Q: The target is a barstar (barnase inhibitor) domain-containing protein from Sporosarcina: MEQYNINLKRLEGSYIHFTRDTEKFNHVYCQVESVKETQLFHAIINGGFCLTKEELLKQFYLNLNFPSYFSENWDSFDECINDLEWLESSFFVIFINNFELLLSKDLSERKNFFVILMSSIRDWRDGNNYQSEVVPFSIIIHSNKDIPETFNTNLFEMGVNIF

The starting design is an 81-residue minibinder: SDPLAEEIAAKVEELAAQFEGVPPDIKIRLAGKSRRRVERARAAGGLSPAEERALLRILFPEVLENLRDYAELRRIFDGDS

Computed backbone of the complex, before any changes:
């Protein structure tokens, strides 16, 4: 079986990775879990617990330890995801599984979520985050479905790695 | 009112006008993000007026890139026809 390996410290290449392949997703997750470096932060966001905007923002609050001043809105989310100073880490990997369920009760909000993530990735890559440092920040997404059917093609054109 | 905040908000509005139907909350968020970036730079060591202008020249292309992504993602998720 072909193994998919990702270099979590490399600043070149894609920062958002999307797959429908459960084995590839699990392999990357195990690879990240095996890292013993104390400056790596990782978390998993289960799309099945994120059906609404409120649920999604709460899951990020809980799993990324957002500070108590976090307000459950996109502006506050954007602020927190570009800060992360409280995690005391020098590179980040965020896993999202069951992506087809994420915001499935608030479909119109999916674009708001993704635009903030893509913007955040570029900010971390370019040192435009609040710490003014170039920091590896990867998002690894697993979906059981393409939603919509042309989703992979459009994501590839936006610079997402499909694996 | 803060003249820099007003200038940034006006520029974000101008850039957003290149796209159809950008919601007000998106424009407010992008303006706030740019303003806070300037505020952090000021706090880190102060900014001359020239340095402030140079920073804005970096920030406004980033706003434009955000707006392009929003428009494309809206097409993907809302089923643009």
């Amino acid at each position: 079986m072909e193994q998919y390996n990702i270099n979590l410290k490399r600043l070149e290449g894609s920062y958002i990775h999307f797959t429908r392949d459960t084995e590839k997703f699990n392999h990357v997750y195990c690879q990240v879990e095996s890292v013993k470096e104390t400056q790596l932060f990782h978390a998993i966001i289960n799309g099945g617990f994120c059906l609404t905007k409120e649920e999604l923002l709460k899951q990020f609050y809980l799993n990324l330890n957002f500070p108590s001043y976090f307000s459950e809105n996109w502006d506050s989310f954007d602020e927190c995801i570009n800060d992360l100073e409280w995690l005391e880490s020098s590179f980040f990997v965020i896993f999202i599984n069951n992506f087809e369920l994420l915001l499935s009760k608030d479909l119109s909000e999916r674009k708001n979520f993704f635009v903030i993530l893509m913007s955040s990735i570029r900010d971390w890559r370019d040192g435009n985050n609040y710490q003014s440092e170039v920091v590896p920040f990867s998002i690894i997404i697993h979906s059981n479905k393409d939603i919509p059917e042309t989703f992979n093609t459009n994501l590839f054109e936006m610079g997402v790695n499909i694996f | 009112s803060d003249p820099l905040a007003e200038e940034i908000a006006a520029k974000v509005e101008e850039l957003a006008a290149q796209f159809e139907g950008v919601p007000p909350d998106i424009k407010i968020r992008l303006a706030g993000k740019s303003r806070r970036r300037v505020e952090r730079a000021r706090a880190a060591g102060g900014l001359s007026p020239a340095e402030e202008r140079a920073l804005l020249r970096i920030l406004f292309p980033e706003v434009l890139e955000n707006l392009r992504d929003y428009a494309e993602l809206r097409r993907i998720f809302d089923g643009d026809s």

Where do they meet?

A: Binder helix 2 faces the target's acidic D75, D78 and E79 and a loop carrying Y130. Helix 3 lies along target F114, V115, F151 and M158, a nonpolar patch flanked by K111 and R122. All structures and binding changes here are computed, with no confirmation by measurement.

Q: Would R40W with R74D be a step backward for this binder?

A: Yes, predicted binding worsens sharply. Binder R40 hydrogen-bonds to the backbone of target Y130, and R74 rests against target K111. The mutant cannot be placed reliably. Losing that bond or reversing the charge could be responsible, but the swaps are not separated.

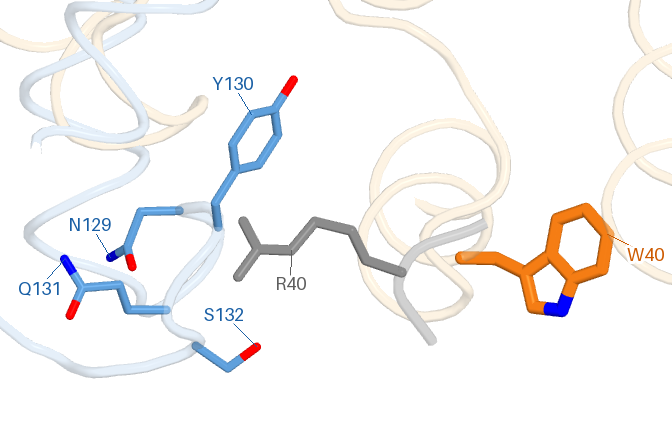
R40W overlaid on the earlier pose near target Y130 and Q131, with the old side chain gray, the new one orange and target residues blue. Dashes in these pictures mark polar contacts in a single prediction; the discussion ignores those that don't recur across predictions.

Q: Would P23D hurt how the binder sticks?

A: Yes, it's predicted to hurt badly. Binder P23 sits in a loop without lasting target contact, so contacts don't explain why the mutant's placement becomes uncertain. Proline's rigidity may help shape the loop.

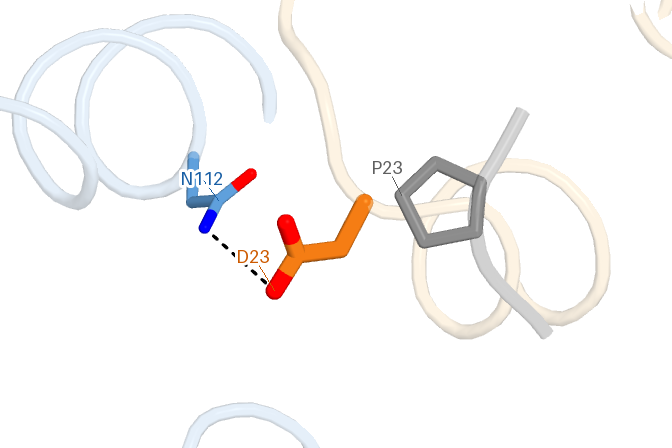
P23D beside target N112.

Q: Is Q18R worth synthesizing for tighter binding?

A: No, it is expected to bind far worse. Q18, on binder helix 1, has no regular partner on the target. The mutant finds no convincing fit, for reasons the contacts don't reveal.

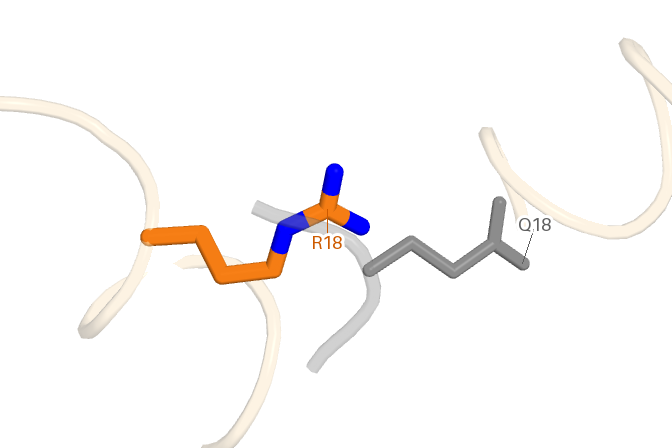
Q18R on the earlier pose, with no target residue close enough to draw.

Q: Is binding better after P61R with D78E, or not?

A: Better, the predictions say, and this becomes the working design. On binder helix 3, position 61 makes no steady target contact either way, while the longer E78 keeps the salt bridge to target K111. Elsewhere, binder I26 gains contact with target N112, R36 trades its bridge to target E79 for one to target D78, and D25 approaches the like-charged target E109. Neither swap can be credited alone.

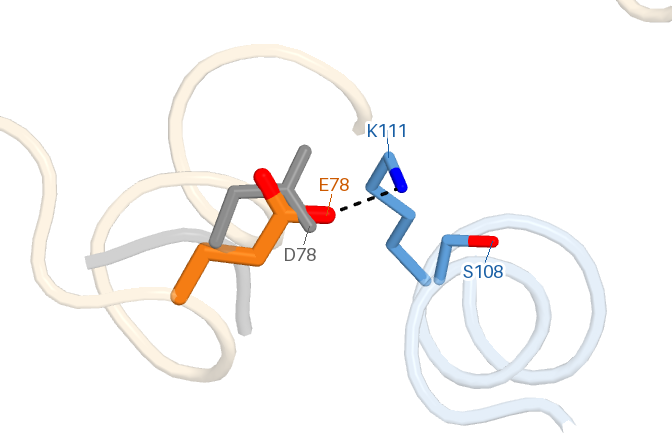
Binder D78E beside target S108 and K111.

Q: How does binding shift, if at all, with Y70F and F77K?

A: It shifts far downward in the predictions, leaving no dependable pose. On binder helix 3, Y70 lies against target K111 and V115, while F77 nestles among target F99, R110, K111, F114 and F151. Lysine plausibly suits those aromatic and positive neighbours poorly, though Y70 also loses its hydroxyl.

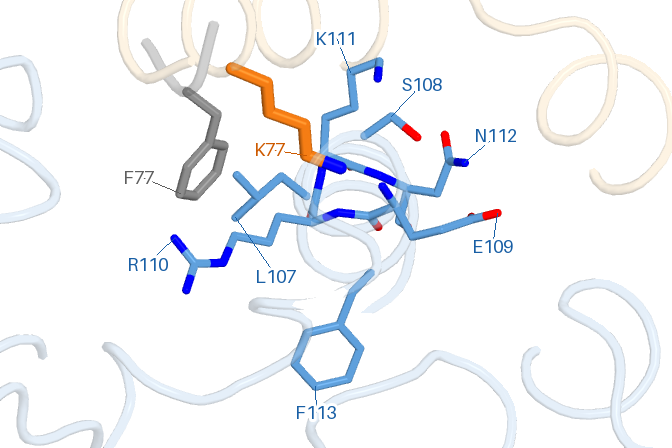
F77K on the earlier pose, near target R110 and K111.

Q: Is the interaction likely to be reinforced by Y70L with F77N?

A: No, it is predicted to be severely undermined. Both binder rings go, and the bound arrangement is unresolved. Small, polar asparagine seems a poor partner for the target's phenylalanines, but leucine may share the blame.

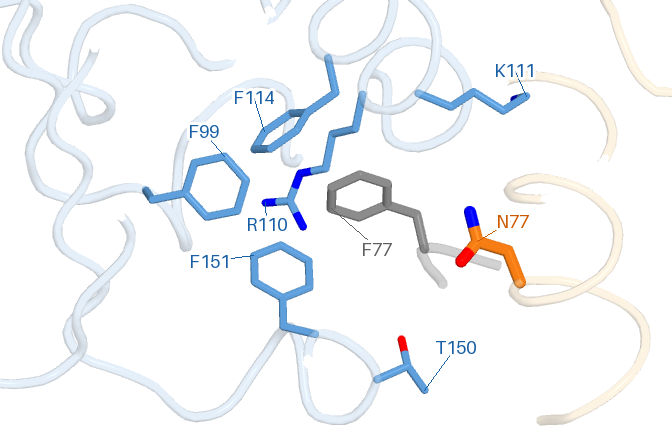
F77N on the earlier pose, near target F99, F114 and F151.

Q: Would F77V alone be a step backward?

A: Yes, a large predicted one, again without a trustworthy pose. This isolates binder position 77. Valine is nonpolar too, so the target's aromatic pocket apparently needs phenylalanine's size or shape as well.

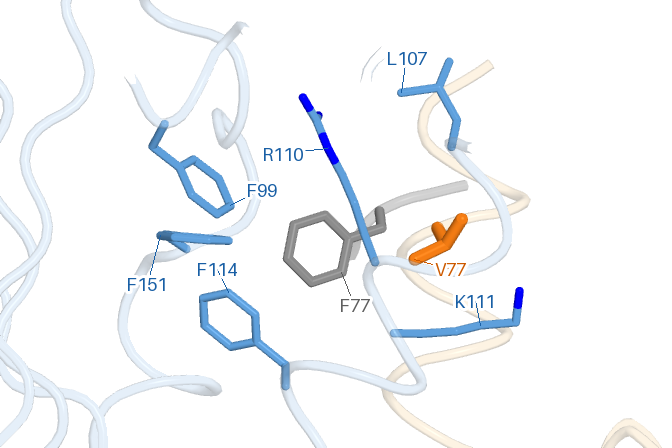
F77V on the earlier pose, near target F99, F114 and F151.

Q: Would L73A hurt the binder's grip?

A: Yes, it's predicted to hurt. L73, on binder helix 3, touches target K111, F114, V115, M118 and M158. Alanine reaches only K111, probably leaving the nonpolar patch poorly filled. Contacts along binder helix 2 also rearrange.

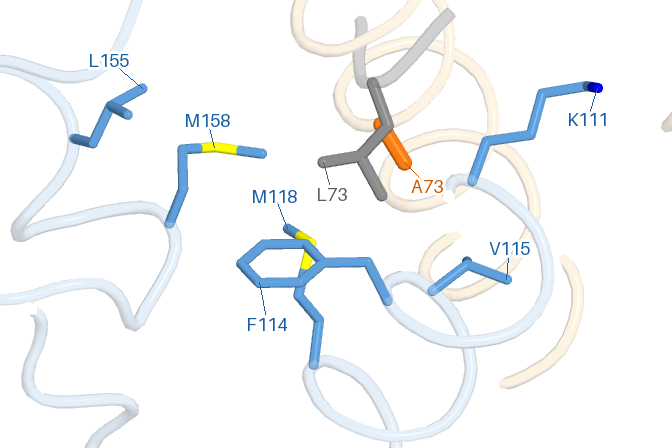
L73A with target K111, F114, V115 and M158.

Q: Is R37I worth making if I want tighter binding?

A: No, it is expected to bind worse. R37, on binder helix 2, leans on target loop residues N128 and Y130. Isoleucine holds neither, presumably because it is too short.

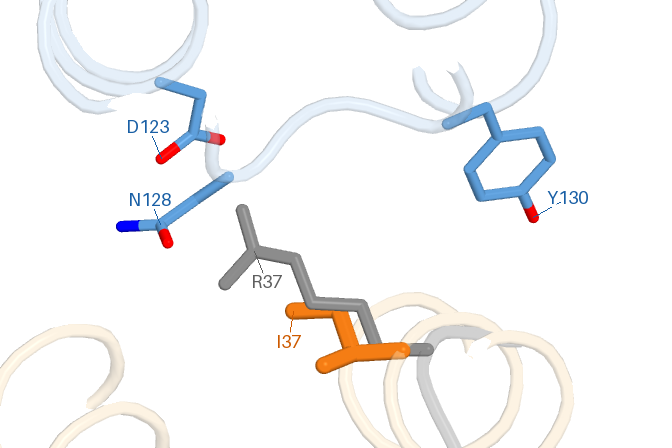
R37I near target N128 and Y130.

Q: Is binding better after D25N with Y70R?

A: No, it's modelled as much worse, with no clear placement. D25N removes a helix 2 charge near target E109, which looks harmless. Y70R puts a positive charge where a ring meets target K111 and V115. That seems the likelier problem, but binder Y70 has only been swapped alongside other residues.

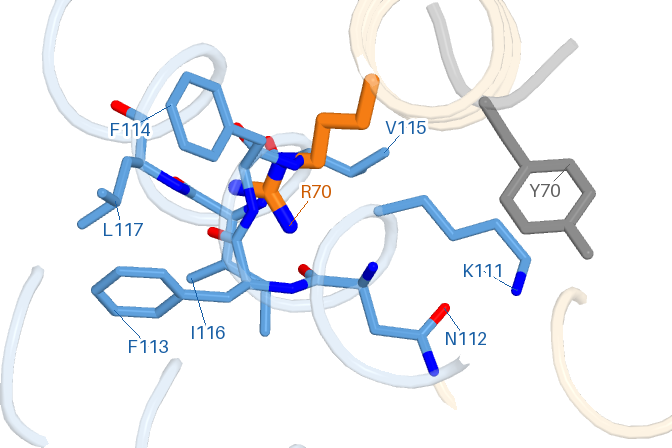
Y70R on the earlier pose, near target K111, N112 and V115.

Q: Can you tell me how binding shifts with E65Q?

A: It shifts upward by prediction, so the swap joins P61R and D78E in the working design. On binder helix 3, glutamine gives up the salt bridge to target R122 but still touches it. Binder E62 takes over that bridge, and D69 gains contact with target M118. Perhaps this acidic stretch of the binder benefits from less crowded charge.

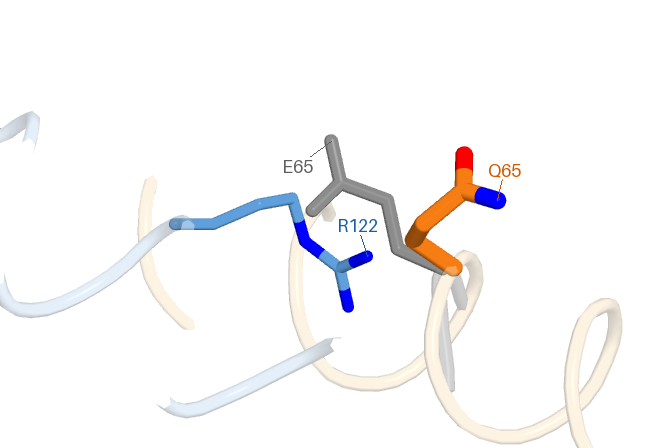
E65Q beside target R122.

Q: Is E78L likely to reinforce the interaction?

A: No, the computed interaction is greatly weakened and its geometry uncertain. Leucine cannot form binder E78's salt bridge to target K111. Aspartate and glutamate both can, suggesting that the charge matters.

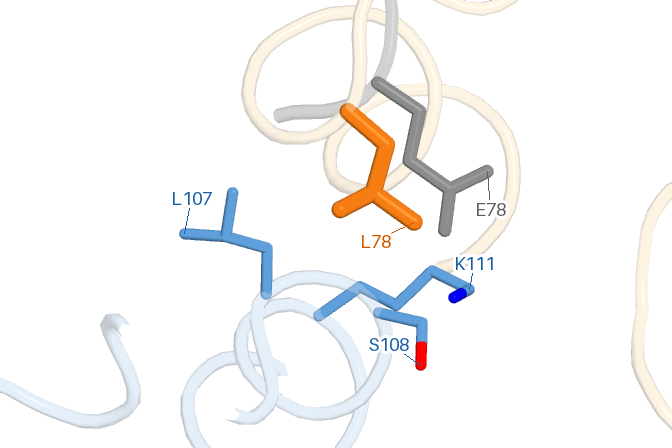
E78L on the earlier pose, near target S108 and K111.

Q: Would R37I be a step backward on the present working design?

A: No, the prediction is more like standing still, and the swap is not kept. Binder R37 now only grazes target G127, N128 and N129, so there may be less to lose when isoleucine lets go. Binder D25 also gains a salt bridge to target K53, while K33 loses one to target D78. A swap's cost can depend on its background.

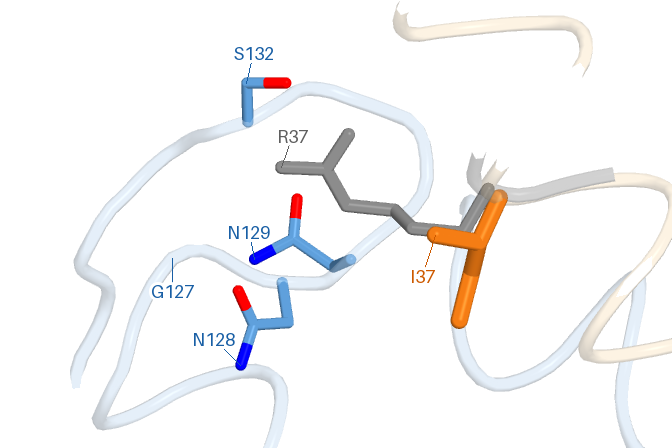
R37I near target G127, N128 and N129.

Q: Would L73T hurt how it sticks?

A: Yes, it's predicted to hurt greatly, and no reliable pose emerges. Threonine is shorter than leucine and brings a hydroxyl toward target F114, V115 and M158. Together with alanine's result, this suggests a need for nonpolar bulk.

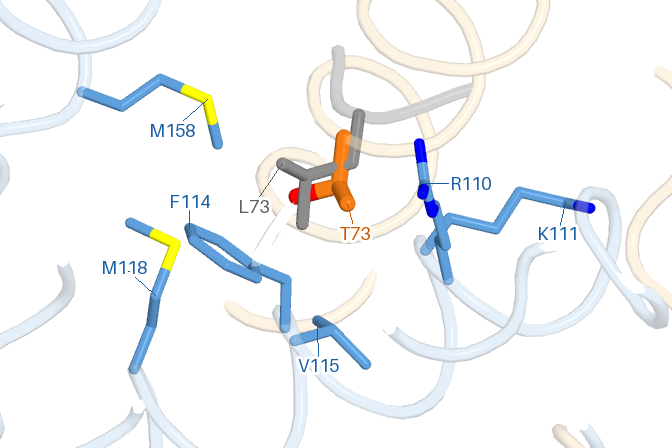
L73T on the earlier pose, near target F114, V115 and M158.

Q: Is K33E worth synthesizing for a tighter hold?

A: No, expected binding is far worse. K33, on binder helix 2, forms salt bridges with target D78 and D123 and hydrogen-bonds to S119. Glutamate would likely repel both acids, which may be why the mutant has no settled fit.

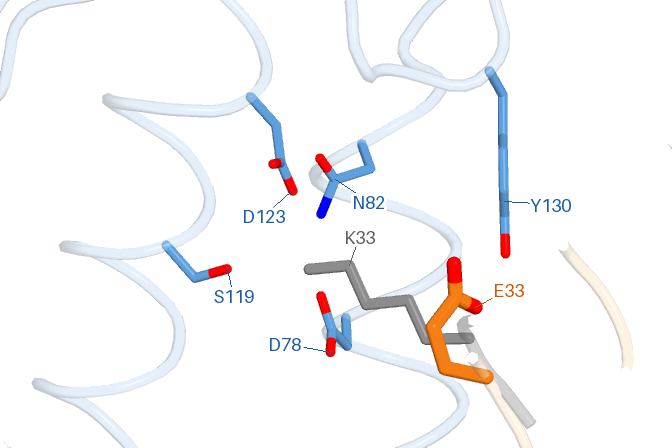
K33E on the earlier pose, near target D78, S119 and D123.

Q: Is binding better after I76H, or not?

A: Not better. It's predicted to be much worse, with the pose in doubt. I76, on binder helix 3, sits against target F151 and N154. Histidine's flat, more polar ring probably matches that surface poorly.

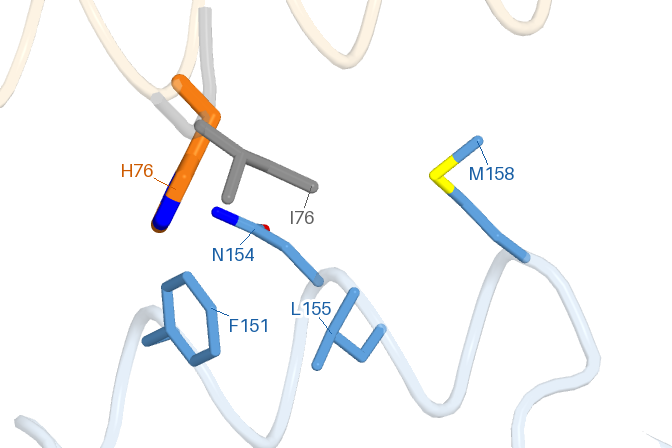
I76H on the earlier pose, near target F151 and N154.

Q: How does binding shift, if at all, with R29M?

A: Predicted binding shifts upward, and the working design takes the swap. R29, on binder helix 2, touches target W74, D75 and I116 and forms a salt bridge with target D78. Methionine loses the bridge but lies against all of them, suggesting that a flexible nonpolar chain suits the spot by W74 and I116. Binder D25 and I26 also gain contacts with target K53 and N112 respectively, while binder E62 and Q65 release target R122.

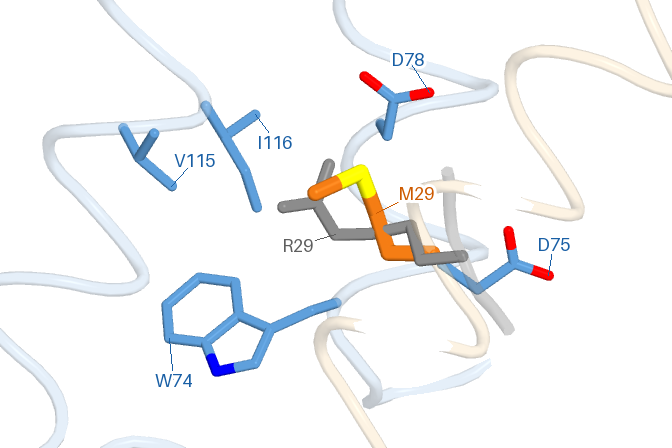
R29M with target W74, D75, D78 and I116.

Q: Which design comes out best overall?

A: The one carrying R29M, P61R, E65Q and D78E, predicted to bind far better than the start, with a confidently modelled interface: SDPLAEEIAAKVEELAAQFEGVPPDIKIMLAGKSRRRVERARAAGGLSPAEERALLRILFREVLQNLRDYAELRRIFEGDS

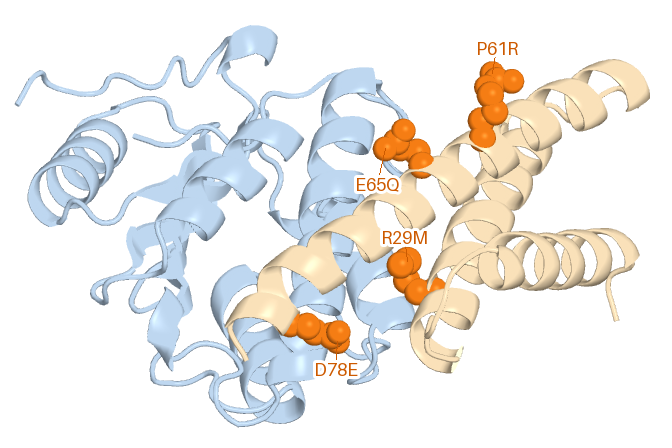
The final complex, with the target pale blue, the binder pale orange and side chains that differ from the start as orange spheres.

Q: What does this target want from a binder?

A: On binder helix 3, the predictions favor large nonpolar side chains: L73, I76 and F77 cover the patch around target F114, F151 and M158. They also favor an acid at binder position 78 for target K111. Binder Y70 looks worth keeping, though the evidence comes from paired swaps.

On helix 2, they favor methionine at 29 against target W74 and I116, and lysine at 33 between target D78 and D123. Binder R36 and R40 hold target Y130 in the model, but neither is tested alone, and R37's value depends on context. Beside target R122, neutral glutamine is preferred to glutamate at binder position 65.

The predictions argue against shrinking the nonpolar anchors or making them polar, reversing binder K33's charge, or removing the acid that meets target K111. They also caution against assuming that binder positions without target contacts, such as Q18 and P23, are free to change.